# Variants of a minibinder against a YgjP-like metallopeptidase domain-containing protein

The target is a YgjP-like metallopeptidase domain-containing protein from Variovorax.

Target sequence: MSAAALRTLRYGDERIAFSLRVNPERQAQRIAIHVEPDGRVVVDVPRGVSEAVLQAGLQRRARWISVQLAAVRRRLVHTLPGARVSGASLLYLGRRYVLEVVVDESRDGSVHLSGGRIEVAVAHGEAARVQAVLDAWYRARAAVVMAARLAAIVPTLPWVRTLPPLRLRVTKRRWGSCSPSGCLTLNPTLVKASRECIDYVLIHELCHLQARGHGPRFQRLLEAQMPDWRRIKEQLDGWVDELMPP

Starting minibinder: NDDDEDHGLTRAELKEALRAFKKLFKRRGAEEWARRVQIAIELNSVRAMEEMLMEAYEVLTALN

Computed backbone of the complex, before any changes:
């Protein structure tokens, strides 16, 4: 990484340090503002951006930058989870990622994974928008991941004759359900859990097509498919508060 | 470069799922779809495999 001269944005009594990163492919006179998880502020600019455009864009977003930096500082001191600011902890497939929020009009609504980070780009730094983008991304990832796991699991279940239809629905206390006709309803929040936990929920619900309740017949079916299901269920139950926020 | 992105599912996991879809299509007599799934496996692009996976899932559930 080449050294970049630090510059200062004044916002009230606060002086915010930032660096410029020139991206020749950026649309003329449009900037993107990065608040990194470690508290650095990086501004992506097109080649030849005018000083007036840069200054106006930064001043328009100065409050947002200040709020992001304060939140990063608080997180580093107090390790507070759940805020939709840069540095927040996110789960995906049983792994922890660090949220990076980028204000970039040209990439509004995009999500990219790189290097243990989940990068969310929004046109304006509204927390509600960041949350909406993340929710949609998790739902889309849930659709892909769960379809993949179903395709792998269904052939191993003799009583499941056809690939189940899948519906994603957020609920507070349930990971999934299965209708008598075999339609699965799953909480997309489950995609935050490990592959083993996802498989457990799918197999558990599909066992109900053959055995009602949780008696000996159900347990025999489940144990045949997943002998250590109790350990996996305990893991999943232990994550409920983090995976299913109020 | 979509091949270098972290998608959470590995190429091996995607191929496992796609091979399962291929078998399901063959059981239903949908040979053209089985060939399309195989082409996606051979392309070995994470993006192409995820797209094929979702399309295959939609088609198979519609055939139920």
């Amino acid at each position: 990484m080449s050294a970049a001269a630090l510059r200062t944005l004044r916002y009230g009594d606060e002086r915010i340090a930032f660096s410029l990163r020139v991206n020749p492919e950026r649309q003329a006179q449009r900037i993107a503002i990065h608040v990194e998880p470690d508290g650095r502020v990086v501004v992506d600019v097109p080649r030849g951006v005018s000083e007036a455009v840069l200054q106006a864009g930064l001043q328009r977003r100065a409050r947002w930058i200040s709020v992001q930096l304060a939140a990063v500082r608080r997180r580093l001191v107090h390790t507070l989870p759940g805020a939709r600011v840069s540095g927040a902890s996110l789960l995906y497939l049983g792994r922890r990622y660090v949220l990076e929020v980028v204000v970039d009009e040209s990439r509004d609504g995009s999500v990219h994974l790189s290097g243990g980070r989940i990068e969310v780009a929004v046109a304006h730094g509204e927390a509600a928008r960041v949350q909406a983008v993340l929710d949609a991304w998790y739902r889309a990832r849930a659709a892909v991941v769960m379809a993949a796991r179903l395709a792998a699991i269904v052939p191993t279940l003799p009583w499941v004759r056809t690939l189940p239809p899948l519906r994603l629905r957020v609920t507070k206390r349930r990971w999934g359900s299965c209708s008598p006709s075999g339609c699965l309803t799953l909480n997309p929040t489950l995609v935050k859990a490990s592959r083993e936990c996802i498989d457990y929920v799918l197999i558990h619900e599909l066992c109900h097509l053959q055995a009602r309740g949780h008696g000996p017949r159900f347990q025999r079916l489940l144990e045949a498919q997943m002998p250590d299901w109790r350990r996996i269920k305990e893991q999943l139950d232990g994550w409920v508060d983090e995976l299913m926020p109020p | 470069n979509d091949d270098d992105e972290d998608h959470g599912l590995t190429r091996a996991e995607l191929k496992e799922a796609l091979r399962a879809f291929k078998k399901l299509f063959k059981r239903r007599g949908a040979e053209e779809w089985a060939r399309r799934v195989q082409i996606a496996i051979e392309l070995n692009s994470v993006r192409a495999m995820e797209e094929m996976l979702m399309e295959a899932y939609e088609v198979l559930t519609a055939l139920n």

All structures and binding outcomes described here come from computational prediction, not from measurement.

## 1. N64S

The first candidate replaces the binder's terminal Asn64, which rests against target Thr162 and hydrogen-bonds to the backbone of target Leu163. In silico, its affinity improves over the starting design, and it becomes the incumbent.

Ser64 makes no lasting contact, while binder Leu9 gains packing with target Val144 and binder Tyr57 with target Leu150. The terminal contacts appear dispensable, although their loss does not explain the gain.

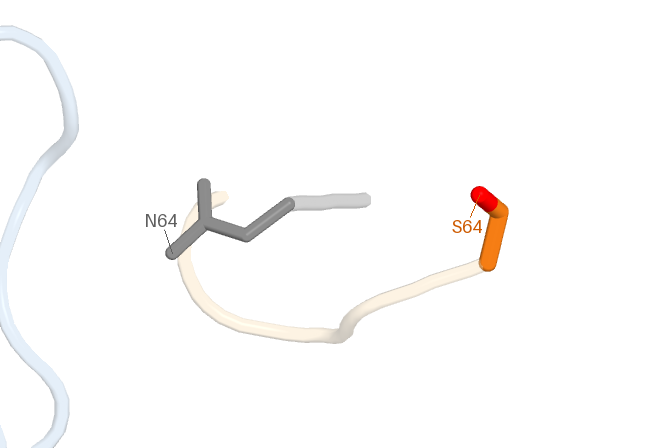
N64S, with the old binder laid onto the new pose, the old side chain gray and the new one orange; target residues, blue in close-ups, are too distant to be drawn here. The close-ups each come from a single predicted structure, whose polar contacts are dashed; some don't hold up in repeat predictions, and the text doesn't count them.

## 2. Y57R

Binder Tyr57, in helix 3, lies among target Ala147, Leu150, Leu163 and Leu166 and hydrogen-bonds to the target backbone at Pro164 and Leu166. Predicted affinity for Y57R shows a large decline from the incumbent.

Arg57 only grazes this patch, and binder Thr61 loses its packing with target Leu163 and Pro165. A flexible, charged side chain is probably a poor substitute for a ring that covers nonpolar surface while presenting a hydroxyl to the backbone.

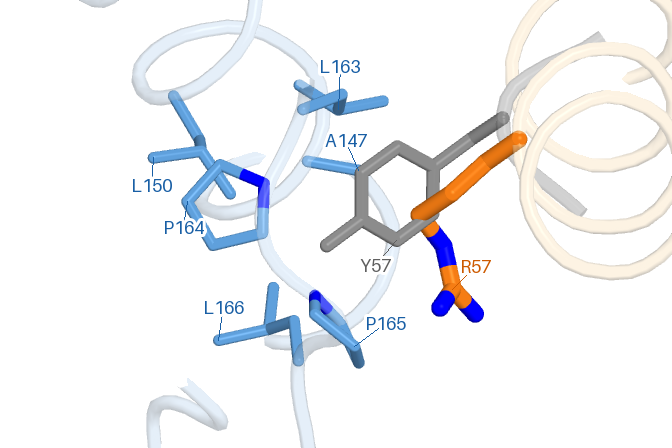
Y57R with target Ala147, Leu150 and Leu163 to Leu166.

## 3. E5R, H7F and F21Y

In the binder's N-terminal loop, Glu5 forms a salt bridge with target Arg95, and His7 brushes target Arg95, Tyr97 and Leu113. Binder Phe21, in helix 1, contacts target Ala151 and Leu163. Together, the three replacements are predicted to strongly disfavor binding.

Arg5 has no stable partner, and Phe7 only skims target Tyr92 and Leu113. Tyr21 keeps the old packing and adds a hydrogen bond to the backbone of target Ala147. The lost salt bridge plausibly contributes, but the three effects cannot be separated here.

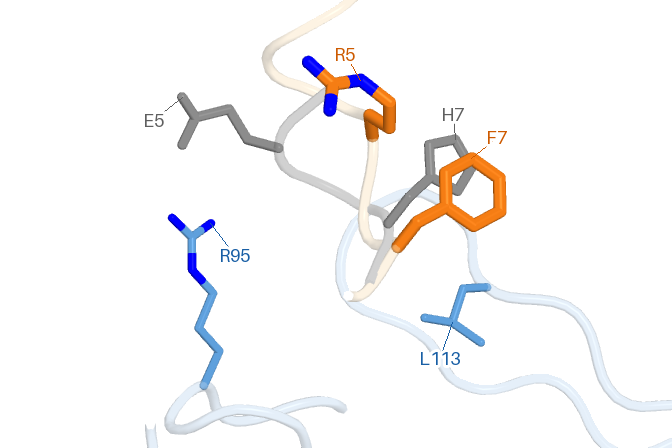
H7F and E5R with target Arg95 and Leu113.

## 4. E50Y

Binder Glu50, in helix 3, pairs with the charge of target Arg141 and leans on target Val144. Modelled affinity for E50Y is severely compromised relative to the incumbent.

Tyr50 still meets target Val144, but the salt bridge disappears and the binder shifts. A new backbone hydrogen bond between binder His7 and target Arg141 does not compensate, suggesting that the negative charge helps hold helix 3 in place.

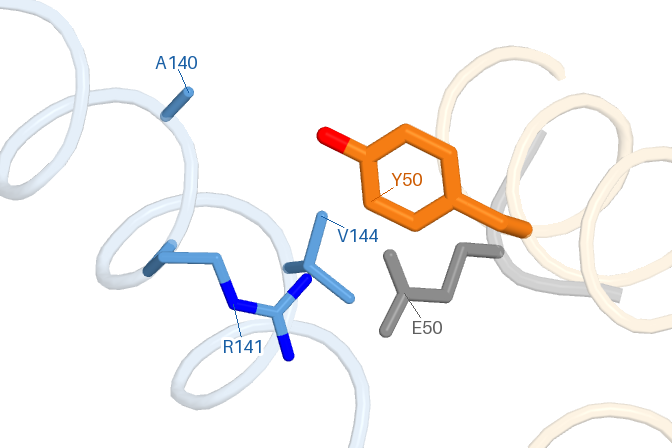
E50Y with target Ala140, Arg141 and Val144.

## 5. E5R, A17W and T61Y

This candidate alters three binder residues: Glu5, paired with target Arg95; Ala17 in helix 1, set against target Ala148; and Thr61 in helix 3, touching target Leu163 and Pro165. Its computed affinity falls far below the incumbent's.

No reliable bound arrangement emerges, so new contacts cannot be assigned. Crowding by two large rings and charge reversal in the loop are both possible causes.

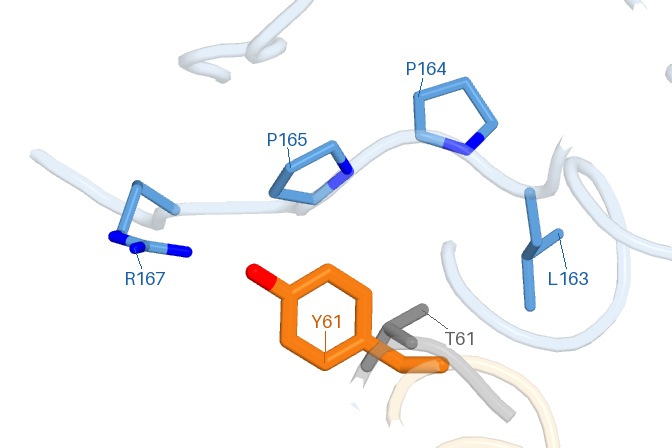
T61Y with target Leu163, Pro164, Pro165 and Arg167.

## 6. A17F

Here binder Ala17, whose methyl group meets target Ala148, is replaced alone. The prediction for A17F is a decline in affinity from the incumbent.

Phe17 reaches target Ala148 and Arg149, but the binder moves. Binder Glu13 trades its salt bridge with target Arg195 for one with target Arg95, binder Glu16 takes over the vacated partner, and binder Phe21 leaves target Leu163. The helices seem to approach too closely here to admit a ring without rearranging.

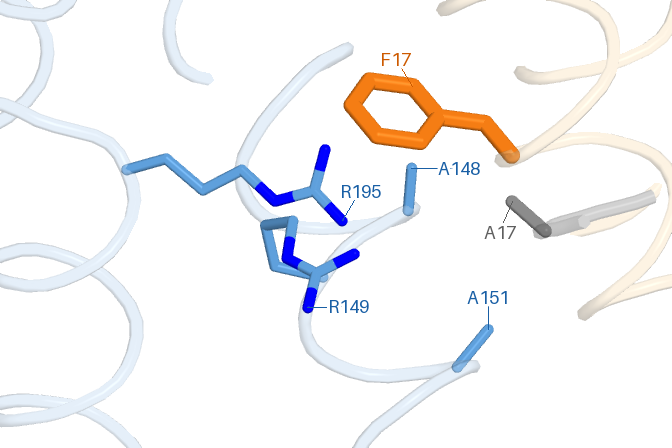
A17F with target Ala148, Arg149, Ala151 and Arg195.

## 7. E5K, E13R and A17L

Binder Glu5 and Glu13, the latter in helix 1, form salt bridges with target Arg95 and Arg195 respectively, while binder Ala17 faces target Ala148. In the model, this combination heavily disfavors binding.

Lys5 makes only a backbone hydrogen bond with target Tyr97, and Arg13 brings a positive charge close to target Arg195. Leu17 spreads over target Ala148, Ala151 and Ala152, but binder Leu9, Ala20 and Tyr57 each lose a contact. Poorer charge pairing probably outweighs any added packing, and the leucine's bulk may itself be a cost.

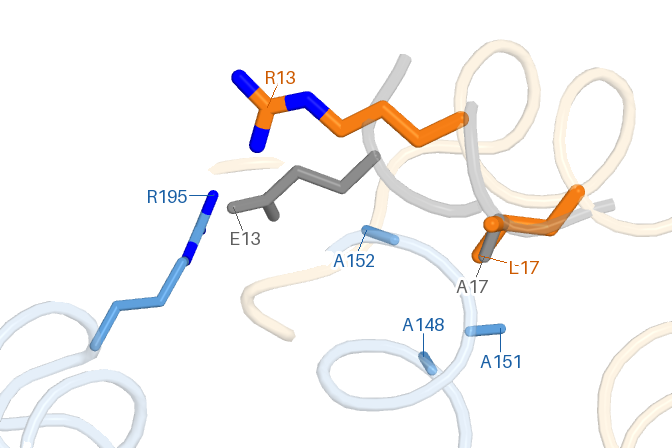
A17L and E13R with target Ala148, Ala151, Ala152 and Arg195.

## 8. E5D, G8L and A17W

Binder Gly8, in the N-terminal loop, makes a backbone hydrogen bond with target Arg195. It is replaced along with binder Glu5 and Ala17, the partners of target Arg95 and Ala148. Predicted affinity is greatly compromised.

The binder cannot be placed with confidence. Because Asp5 remains acidic, charge reversal is not the explanation. Trp17, shared with candidate 5, is a reasonable suspect, although neither candidate isolates it.

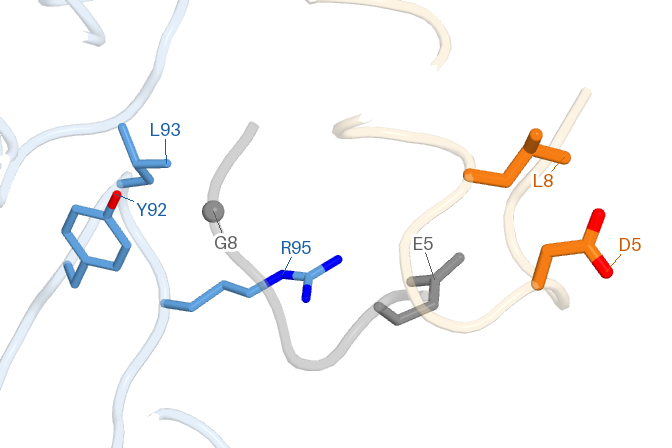
G8L and E5D, with the variant laid onto the earlier design's pose, beside target Tyr92, Leu93 and Arg95.

## 9. E5Y

Binder Glu5, the salt-bridge partner of target Arg95, becomes a neutral aromatic residue. In silico, affinity declines sharply relative to the incumbent.

Tyr5 finds no persistent contact. Binder His7 and Leu53 each gain an interaction, while binder Leu9 leaves target Val144. As a single replacement, this suggests that the charge pair helps secure the loop in this incumbent.

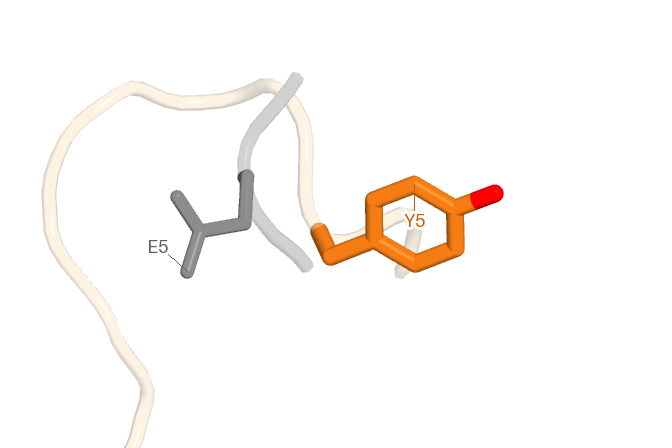
E5Y, with the old binder laid onto the new pose and no target residue near enough to draw.

## 10. E13Q

Binder Glu13 both lies along target Arg195 and forms a salt bridge with it. The computed result for E13Q is a large drop in affinity from the incumbent.

Gln13 preserves the packing but not the salt bridge, and binder Gly8 loses its backbone hydrogen bond to the same arginine. Since glutamine is nearly the size of glutamate, charge is most likely what this position supplies.

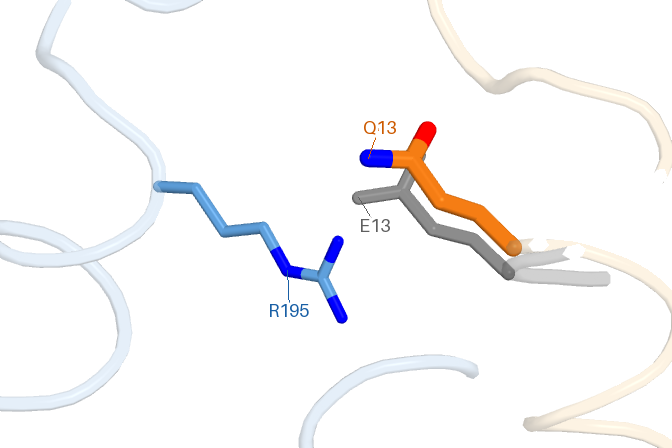
E13Q with target Arg195.

## 11. E5R

This candidate reverses the charge of binder Glu5, opposite target Arg95, with no accompanying replacement. E5R is predicted to disfavor binding.

Arg5 loses the salt bridge and only brushes target Gly115, consistent again with a useful charge pair. The contacts do not explain why tyrosine costs more. The penalty is also smaller than in candidates 3 and 5, implying that their other replacements add to the harm.

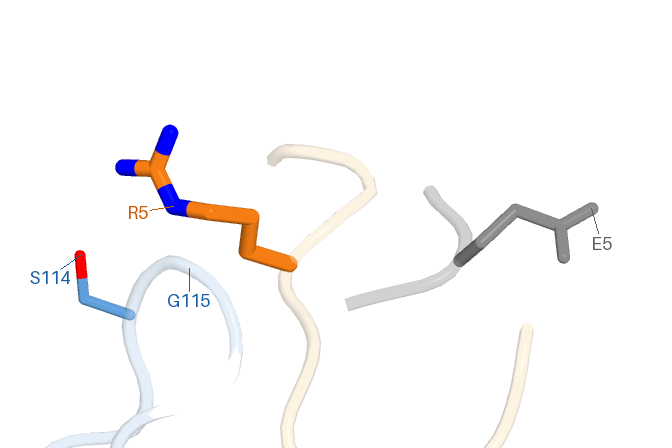
E5R, with the old binder laid onto the new pose, beside target Ser114 and Gly115.

## 12. A20G

Binder Ala20, in helix 1, sits against target Ala151. Predicted affinity for A20G is improved, and this candidate, which also carries N64S, becomes the incumbent.

Gly20 only lightly meets target Ala151 and Pro155. Binder Glu16 gains a salt bridge with target Arg149, and binder His7 gains backbone hydrogen bonds with target Tyr92 and Arg141, while binder Gly8, Leu9 and Phe21 each give up a contact. Glycine usually destabilizes helices, but removing the methyl group may let this one settle more favorably on the target.

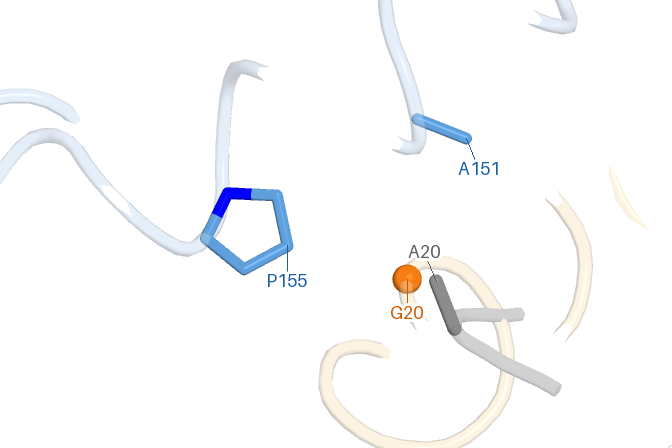
A20G with target Ala151 and Pro155.

## 13. L53I, T61I and S64N

In helix 3, binder Leu53 contacts target Ala148, and binder Thr61 now only grazes target Leu163. The binder's terminal Ser64 has no regular partner. In silico, the triple variant's affinity improves over the incumbent, and all three replacements are carried forward with A20G.

Ile53 covers target Ala147 and Ala148, Ile61 lies on target Leu163 and Pro165, and the restored Asn64 hydrogen-bonds to the backbone of target Leu163. Binder Tyr57 also regains packing with target Leu166. Fuller nonpolar contact along helix 3 is a likely reason, but no single replacement can be credited.

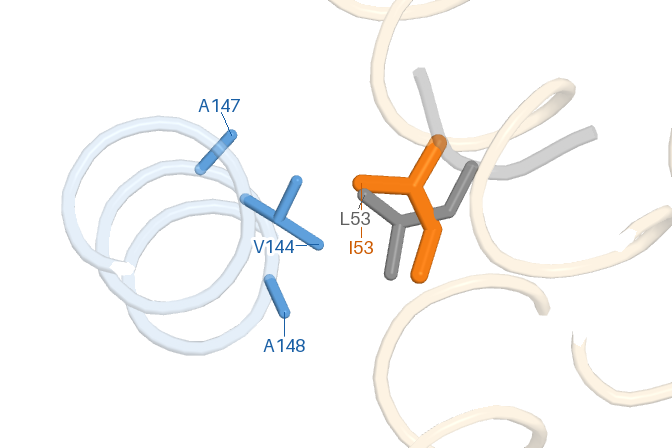
L53I with target Val144, Ala147 and Ala148.

## 14. L24I

Binder Leu24, in helix 1, rests on target Pro155. Predicted affinity for L24I shows no real departure from the incumbent, which is retained.

Ile24 touches target Val154 as well as Pro155, and binder Lys23 also reaches that proline, while binder Glu5 loses packing with target His112. Either aliphatic isomer appears adequate at this nonpolar edge.

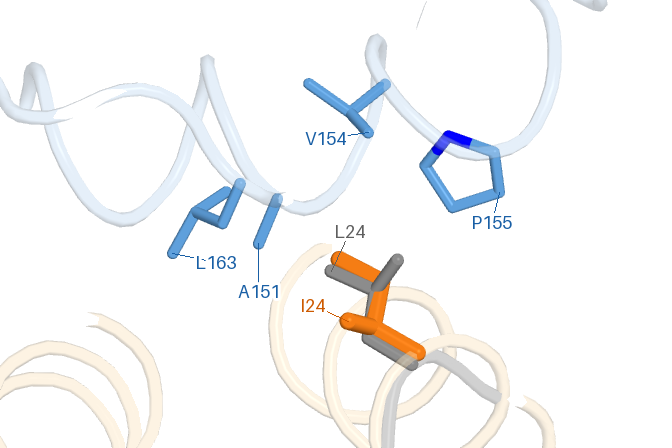
L24I with target Ala151, Val154, Pro155 and Leu163.

## 15. N64Q

Binder Asn64, hydrogen-bonded to the backbone of target Leu163, is lengthened by one methylene group. N64Q has an essentially neutral influence on modelled binding and is not kept.

Gln64 maintains the hydrogen bond and adds packing with target Thr162 and Leu163. As in candidate 1, contacts at this chain end seem to offer little, perhaps because it is mobile.

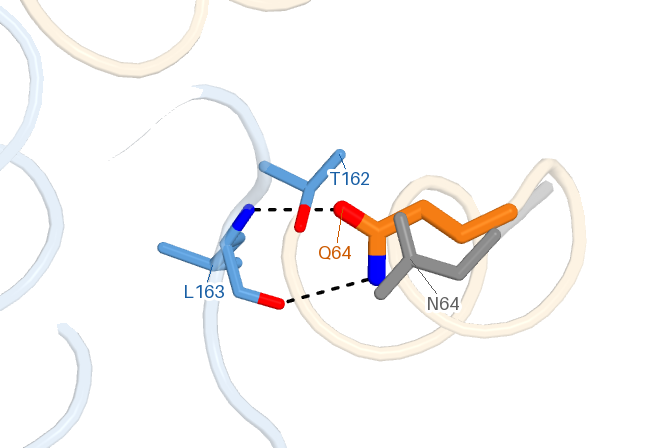
N64Q with target Thr162 and Leu163.

## 16. E5Q

In the present incumbent, binder Glu5 lies against target His112 and hydrogen-bonds to it, instead of pairing with target Arg95. Computed affinity for E5Q is practically unaltered, and the incumbent stands.

Gln5 preserves both interactions. An amide can hydrogen-bond without a charge, which probably explains the contrast with candidates 9 and 11, where larger residues displace a salt bridge.

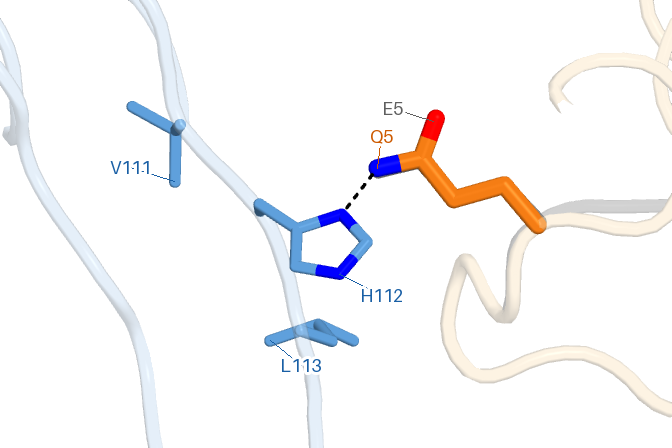
E5Q with target Val111, His112 and Leu113.

## 17. M54E

Binder Met54, in helix 3, lies across target Ala143 and Val144. In silico, the M54E variant's affinity is on par with the incumbent's, and methionine stays.

Glu54 keeps contact with target Val144 alone. The position may be exposed enough for the side chain's carbons to touch the target while its carboxylate remains in water.

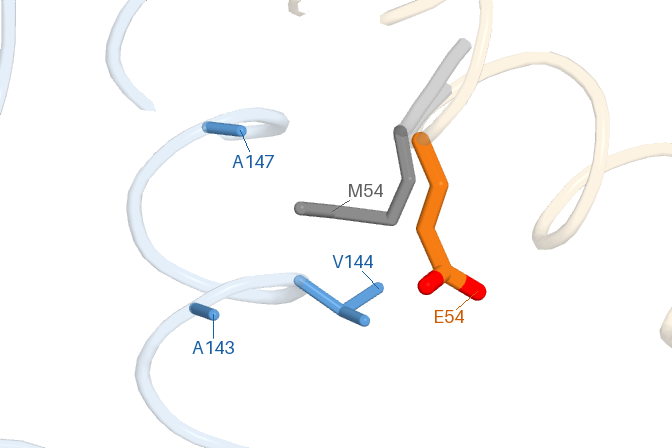
M54E with target Ala143, Val144 and Ala147.

## 18. G8Y

Binder Gly8 now makes its backbone hydrogen bond with target Arg95. Placing tyrosine at this loop position is predicted to disfavor binding, and the replacement is not adopted.

Tyr8 loses that bond and scarcely reaches target Leu93. Binder Glu5 separates from target His112, and binder His7 loses its backbone hydrogen bond with target Tyr92. Glycine probably permits a loop shape that a bulky residue disrupts.

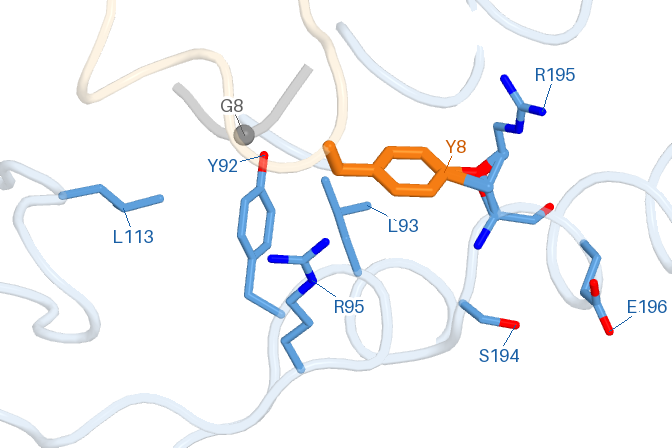
G8Y with nearby target residues, including Tyr92, Leu93, Arg95 and Arg195.

## The resulting design and the target's preferences

The best design overall is candidate 13, whose predicted binding is far better than that of the start. It carries A20G, L53I and T61I, with position 64 returned to asparagine, and its interface is modelled with confidence.

Final sequence: NDDDEDHGLTRAELKEALRGFKKLFKRRGAEEWARRVQIAIELNSVRAMEEMIMEAYEVLIALN

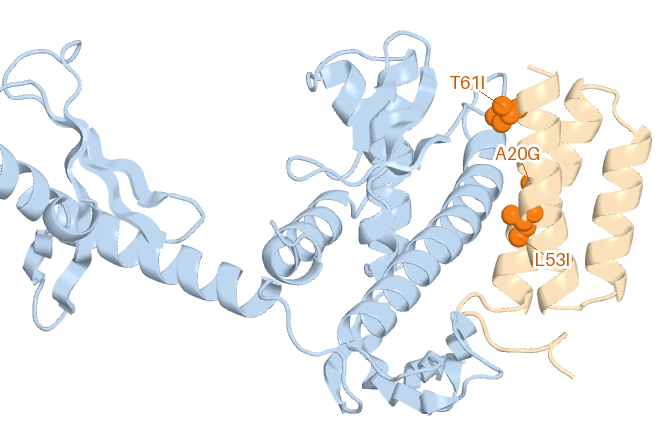
The whole final complex, with the target pale blue, the binder pale orange and the side chains that differ from the start as orange spheres.

The predictions favor a closely fitted nonpolar center flanked by acidic residues. In binder helix 3, Tyr57 supplies a ring for target Ala147, Leu163 and Leu166, plus a hydrogen bond to the backbone. Isoleucines at binder positions 53 and 61 suit the adjoining surface, although they are assessed only together. In binder helix 1, small residues are favored opposite target Ala148 and Ala151: alanine at 17 and glycine at 20.

Around this center, the predictions favor keeping binder Glu13 opposite target Arg195 and binder Glu50 opposite target Arg141. The binder's loop fares best with glycine at 8 and glutamate at 5, where glutamine also serves when the partner is target His112. Binder positions 24, 54 and 64 tolerate the alternatives tried.

On this computed evidence, the changes to avoid in the binder are bulky residues at 8 or 17, arginine in place of Tyr57, arginine or tyrosine at 5, and loss of the negative charge at 13 or 50.